The target was RPABC3, a subunit shared by DNA-directed RNA polymerases I, II and III, here from an unclassified Amoebophrya; the sequence may represent one domain of the protein.

Target sequence: MPAAATSSSTNQTSAITEYGALMQPPNLLLEDVMTVSNVDHSRFDKVGRITLESQETSTKLEYDVYTELYPVEVGESLHIVMLKTLALGEKLESYAQHDKRVLGANIADKFGYVTYGTCYERSQKDGKTTVHISFGGLLMRATSEDTHLRGINLDDRVYCLVKKDDLVS

The binder was a minibinder of 77 residues, starting from this sequence: MKKYRVQLDNGEEIDPDDIEVLEVKELDDDDSEEVLFSFKKDGYVYVQKLIVEDEDDDEVYLTVDGEEYTRIPLKNN

Predicted structure:
């Protein structure tokens, strides 16, 4: 039973409460609205390596996206969320265990693009921290002030969730 | 000429009609290849890239680790 909170008042606000708990530290690793400054298809036709730059901080992502089915253009604003887990509780270990049936309140349903991967490199240079993450072979390189990437360490598993920002671009 | 099969870490094999091989690159002096592919499962399209040994078999198995992935909901309009 998800969450006790199914009862009362209710109608269904329990899923919303669960999403709120997932969207705070320590589970929330990064949340930012970022602008696409470049899309590079030189390596693959159907996967674009996109460059995302934060509107508020010095954070920059280089991120492989399956642009054939999730089109992205320079100038778009994307809402980027990185999380440790999609559910409060024990981690799941297989595709079937990551299904919405098990997660209950499925925060990923609010996002059109979901990746899950492993940080395989973390380094620091000139006051900036860089992390590298592999999402099943599609890669991300994230660079920022250390305070924005402190929660992502070598061998950590992380989700990156993407949706289009509905605000006027 | 090779046929690529996709098997999940739980032993399930994805229906060949639900698989698309997007690109295959032979790695230089290695006996291996880099395969970019997608498959459909449970209302999602998954995309992954694996490096596999380039053997003389007619079929190559792409074994997918459920601990890393990229996925997109199938909202085909």

The site centred on the target strand running from G112 to T118 and the neighbouring stretch from S134 to L138. Target F44, V47, Y66 and L69 formed a largely hydrophobic patch alongside, bordered by R43 and K46, while Y95 and R157 lay on another flank. The starting binder paired its sixth strand with target V114 and Y116 through backbone hydrogen bonds.

All structures and binding effects described here were computed, and no binder was made or tested. Each step applied one or two changes to the baseline, the best design up to that point.

## Step 1: T70->S

Binder T70, in the sixth strand, rested against target Y113, T115 and L138. Replacing it with serine was predicted to boost binding, and this design became the baseline. S70 only grazed those residues, along with target V114 and F135. Since removing a methyl group helped despite the lighter contact, space between the two chains was probably tight here.

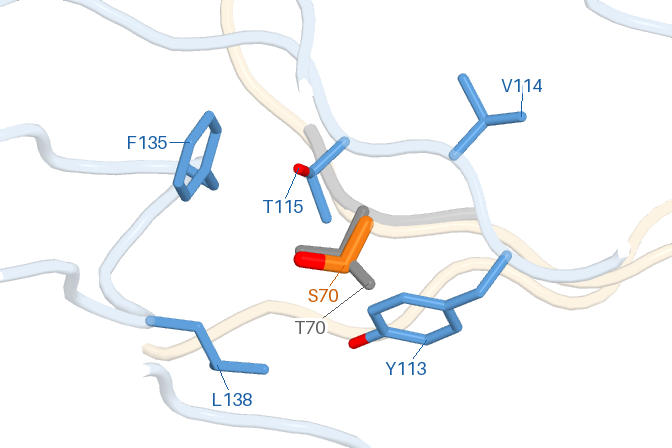
T70->S beside target Y113, T115 and L138, with the old side chain in gray, the new one in orange and target residues in blue. These views use one predicted model apiece and draw its polar contacts as dashes; the description keeps to bonds found in a majority of the models.

## Step 2: E67->T + S70->I

Binder E67, in a loop, met target R157 through a salt bridge, a backbone hydrogen bond and side-chain packing, while S70 lay lightly against the target strand. The pair was predicted to bind far more weakly and was discarded. T67 kept only the packing. I70 pressed against target Y113, T115 and L138, while binder S38 and V47 lost contact with target Y66 and L138, respectively. Crowding at position 70, the broken bonds to R157, or both could have been responsible.

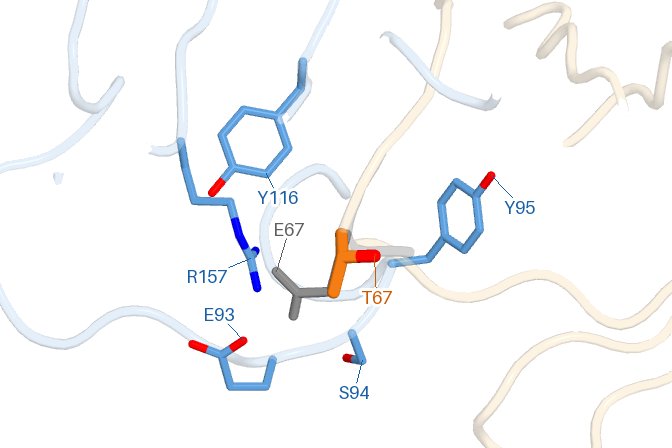
E67->T near target S94, Y116 and R157.

## Step 3: K49->R + I72->V

Binder K49, in the fourth strand, lay against target F44 and G137 and hydrogen-bonded to the backbone of G136 and G137, close to the like-charged R43. Binder I72 touched target Y66, L69, Y70 and Y113. Together the changes were predicted to be helpful, and both entered the baseline.

R49 reproduced the lysine's contacts, whereas V72 touched only target L69 and Y113. Binder S70 now settled against Y113 and formed a hydrogen bond to the backbone of F135. A smaller residue at position 72 may have let the strand sit closer, although neither change was tried alone.

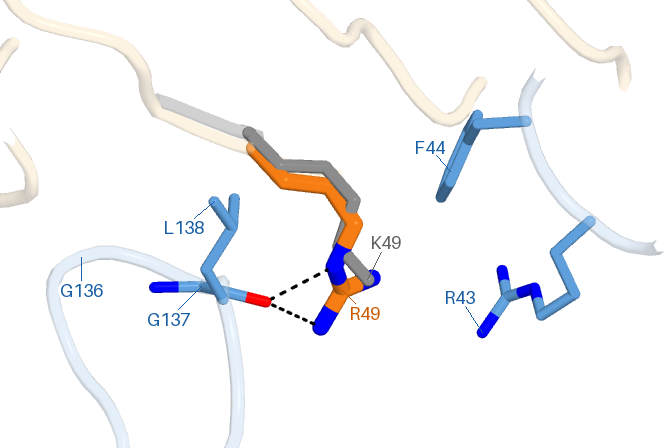
K49->R among target R43, F44, G136 and G137.

## Step 4: D42->Q + E68->T

Both positions lay in binder loops. D42 merely brushed target K100, while E68 contacted target G117 and F135 and hydrogen-bonded to T118 and the G136 backbone. The changes were predicted to be harmless but brought no gain, so the baseline stood. Q42 remained peripheral. T68 lost the bond to T118 but kept the one to G136 and added contact with Y116, which may have compensated.

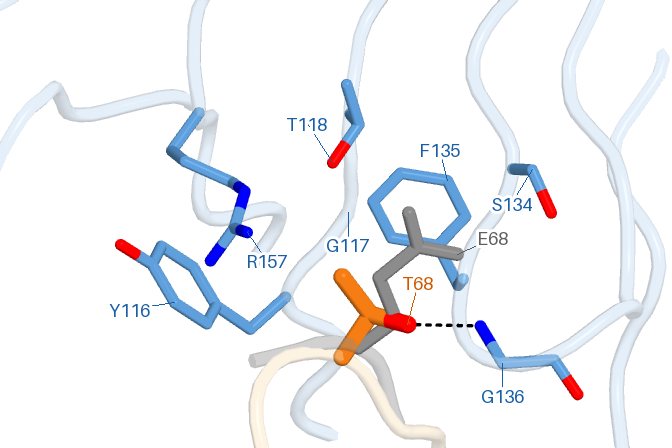
E68->T beside target Y116, G117, T118 and G136.

## Step 5: V45->Y + Y69->L

Binder V45 touched target L69. Binder Y69 lay against target H98 and Y116, with a hydrogen bond to the former and backbone pairing with the latter. This combination was far inferior by the score and was dropped.

Y45 still reached target L69. The new leucine kept the backbone pairing and touched target Y95 and H98, but lost the hydrogen bond to H98 and the packing against Y116; binder S70 also left Y113. Losing the aromatic ring may have loosened the strand, though the added bulk at position 45 could equally have contributed.

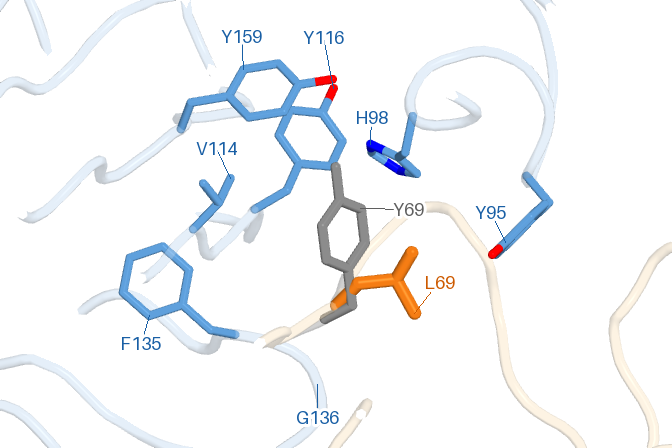
Y69->L near target Y95, H98 and Y116.

## Step 6: R71->L + P73->E

Binder R71 formed a salt bridge with target D99 and paired with V114 through the backbone, and binder P73 rested on target G112. The two changes were predicted to diminish binding and were not kept. L71 preserved the contacts with V114 but could form no salt bridge, while E73 left G112 and came near target D109. Removing a positive charge and adding a negative one probably suited this acidic edge poorly.

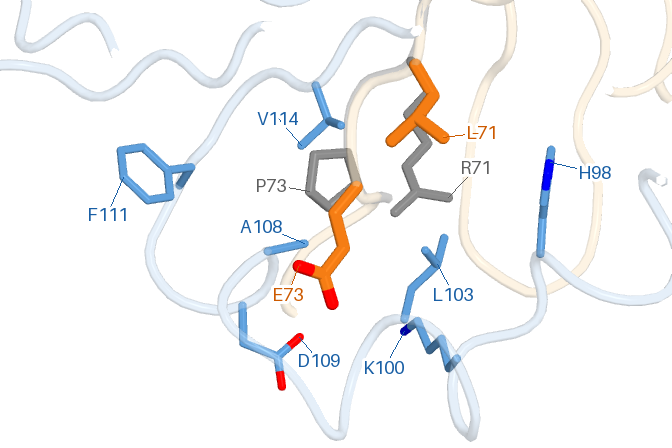
R71->L + P73->E near target D109, F111 and V114.

## Step 7: E23->D + S70->T

Binder E23, in the second strand, lay against target F44, and S70 touched target Y113 and bonded to the F135 backbone. The resulting design was predicted to bind more weakly, leaving the baseline as it was. D23 still contacted F44. T70 kept the hydrogen bond and regained target T115 and L138, but binder Q48 and P73 lost their contacts with target G136 and G112. This agreed with the crowding inferred in step 1, although a role for D23 could not be excluded.

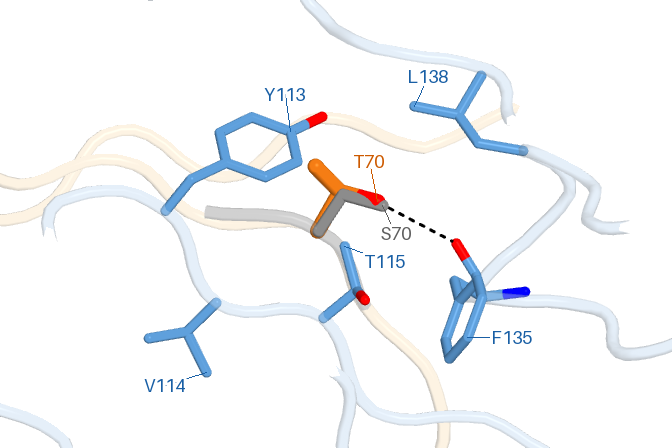
S70->T beside target Y113, T115, F135 and L138.

## Step 8: L8->W + S70->Y

Binder L8, in the first strand, touched target Y95, while S70 sat against target Y113 and F135. Placing aromatic residues at both was predicted to be very harmful, and neither was carried forward. The binder shifted on the target: W8 found no stable partner, Y70 only skimmed T115, and binder E68 lost its hold on G117 and G136. A tyrosine ring plausibly could not fit where even threonine seemed cramped, but the tryptophan may have shared the blame.

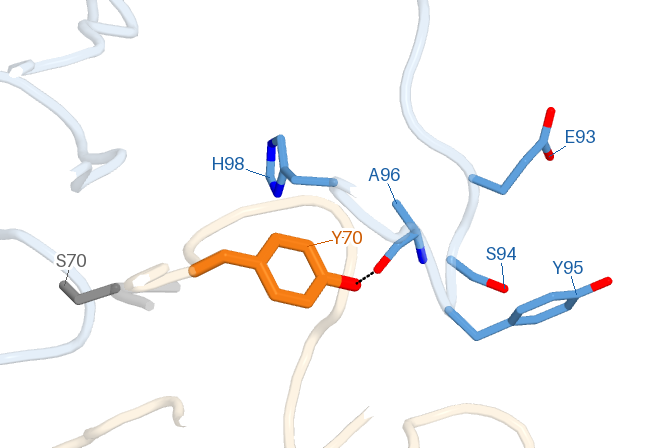
S70->Y, with the old binder laid onto the new pose, shown with target E93, S94, Y95, A96 and H98.

## Step 9: K25->H

Binder K25 lay against target F44 and hydrogen-bonded to the backbone of R43, whose positive charge was nearby. Histidine left predicted binding about the same and was not adopted. H25 kept the F44 contact but lost both the hydrogen bond and the close approach of like charges, effects that may have cancelled.

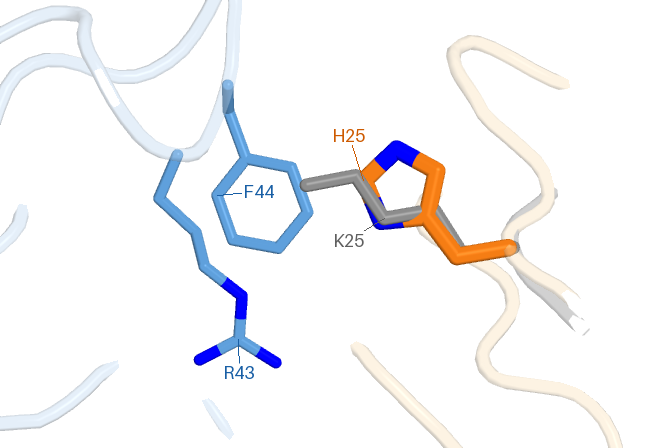
K25->H beside target R43 and F44.

## Step 10: E68->V + K75->P

Binder E68 contacted target G117 and F135 and bonded to T118 and G136, whereas K75, near the binder's end, had no lasting partner. By the score, the pair was level with the baseline, which was retained. V68 traded the hydrogen bonds for packing against target Y116, G117 and R157, and P75 stayed off the interface. As in step 4, the glutamate appeared replaceable.

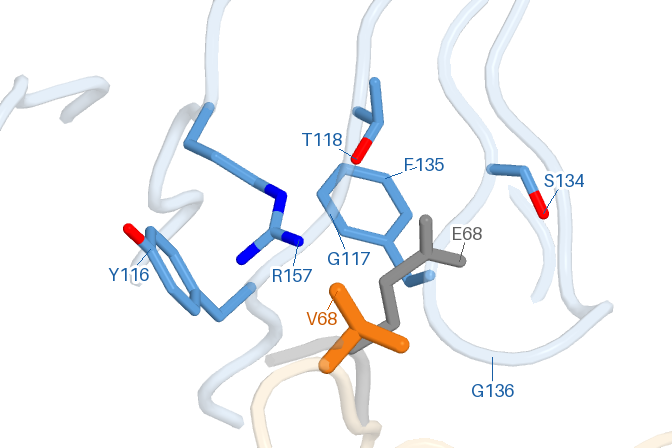
E68->V among target Y116, G117, T118 and R157.

## Step 11: L22->E

Binder L22, in the second strand, nestled against target K46 and Y66. Glutamate was predicted to diminish binding, so leucine stayed. E22 made a salt bridge with K46 and a hydrogen bond to Y66, but binder E20 lost its own bridge to K46, and packing against Y66 disappeared at both positions 22 and 38. The change apparently just relocated a salt bridge while sacrificing hydrophobic contact.

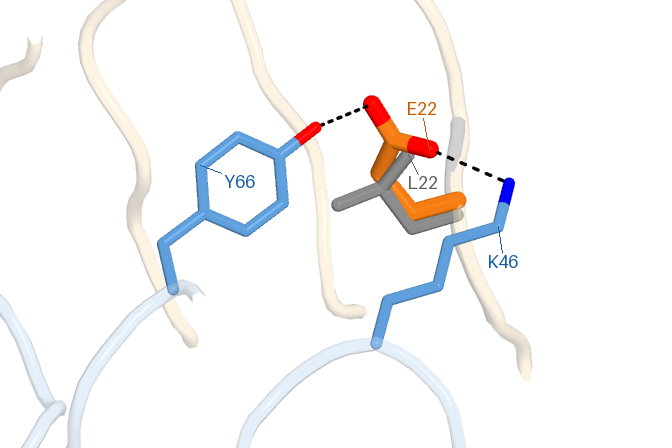
L22->E beside target K46 and Y66.

## Step 12: L8->M

Binder L8, which touched target Y95, was this time changed alone. Methionine was predicted to be harmless, without improving on the baseline, and was set aside. M8 made no persistent contact with the target, suggesting that the leucine's contact with Y95 contributed little.

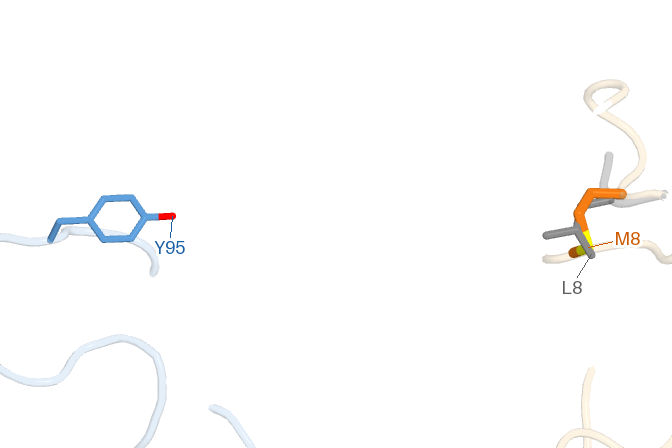
L8->M near target Y95.

## Step 13: L36->V + E67->D

Binder L36, in the third strand, touched target F44 and V47. Binder E67 hydrogen-bonded to target S94 and engaged R157 as described in step 2. Shortening both made little difference to predicted binding, and the baseline was unchanged. V36 reached only F44, and D67 kept only the backbone hydrogen bond to R157. The contacts did not explain this tolerance, but the salt bridge seemed dispensable, which cast more suspicion on I70 in step 2.

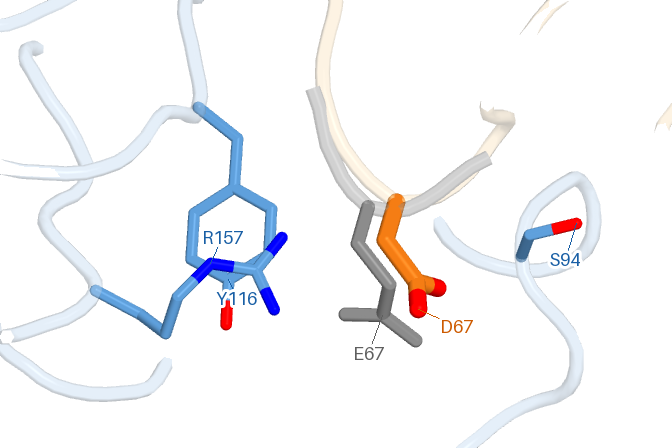
E67->D near target S94, Y116 and R157.

## Step 14: Y44->F

Binder Y44, in the fourth strand, made only glancing contact with target D109. Removing its hydroxyl group was predicted to be neutral, and tyrosine was kept. Binder F44 had no regular target contact, as might be expected at the rim of the interface.

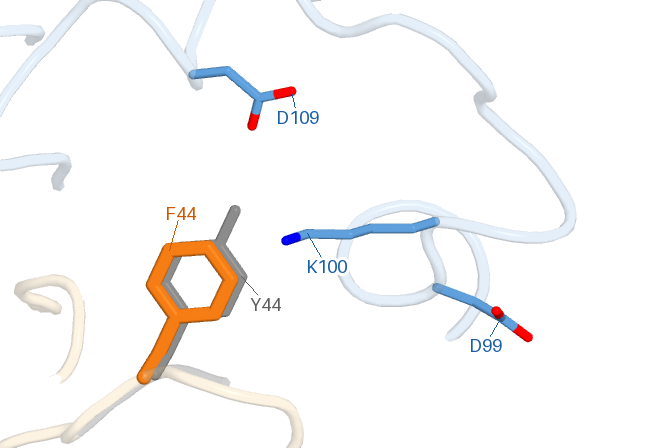
Y44->F near target D99, K100 and D109.

## Step 15: S38->T + Q48->Y

Binder S38 touched target Y66, and binder Q48 lay against target G136. With both changes the design was predicted to bind more tightly, and it became the baseline. T38 and Y48 kept the same partners, and binder V45 gained contact with Y66. The extra methyl group may have filled out the patch around Y66, and a flat ring may suit the exposed backbone of a glycine, but their contributions were not separated.

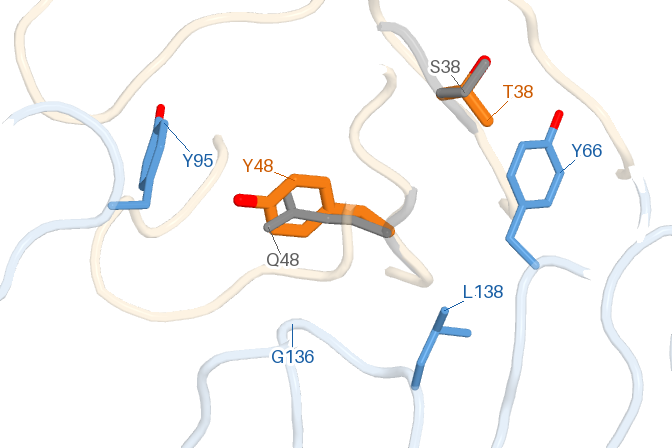
S38->T + Q48->Y beside target Y66, Y95, G136 and L138.

## The final design and the target's preferences

The design from step 15 was the best overall, carrying S38->T + Q48->Y + K49->R + T70->S + I72->V. It was far superior to the start by the score, and its interface was predicted with confidence.

Final sequence: MKKYRVQLDNGEEIDPDDIEVLEVKELDDDDSEEVLFTFKKDGYVYVYRLIVEDEDDDEVYLTVDGEEYSRVPLKNN

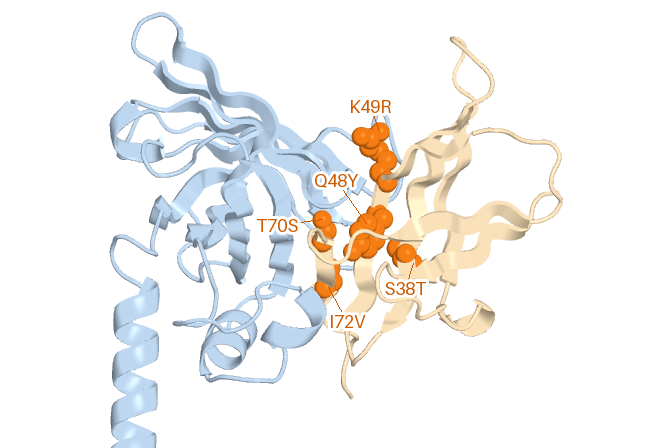
The final complex, with the target in pale blue, the binder in pale orange and side chains differing from the start as orange spheres.

The predictions favored a binder that paired its backbone with target Y116, V114 and G136 through positions 69, 71 and 49. The clearest side-chain preference was for a small residue at binder position 70: serine beat threonine, and designs with isoleucine or tyrosine fared far worse. Around target F44, Y66 and L69, the favored arrangement was largely nonpolar, with leucine at binder position 22, threonine at 38 and valines at 45, 47 and 72. Tyrosine at 48 and arginine at 49 covered target G136 and G137, and tyrosine at 69, arginine at 71 and proline at 73 appeared worth keeping, although the evidence for each came from paired changes.

Binder positions 8, 25, 42, 44, 67, 68 and 75 tolerated at least some substitution. The predictions argued against bulk at position 70, against glutamate in place of the leucine beside target Y66, and, more tentatively, against added negative charge near target D99 and D109.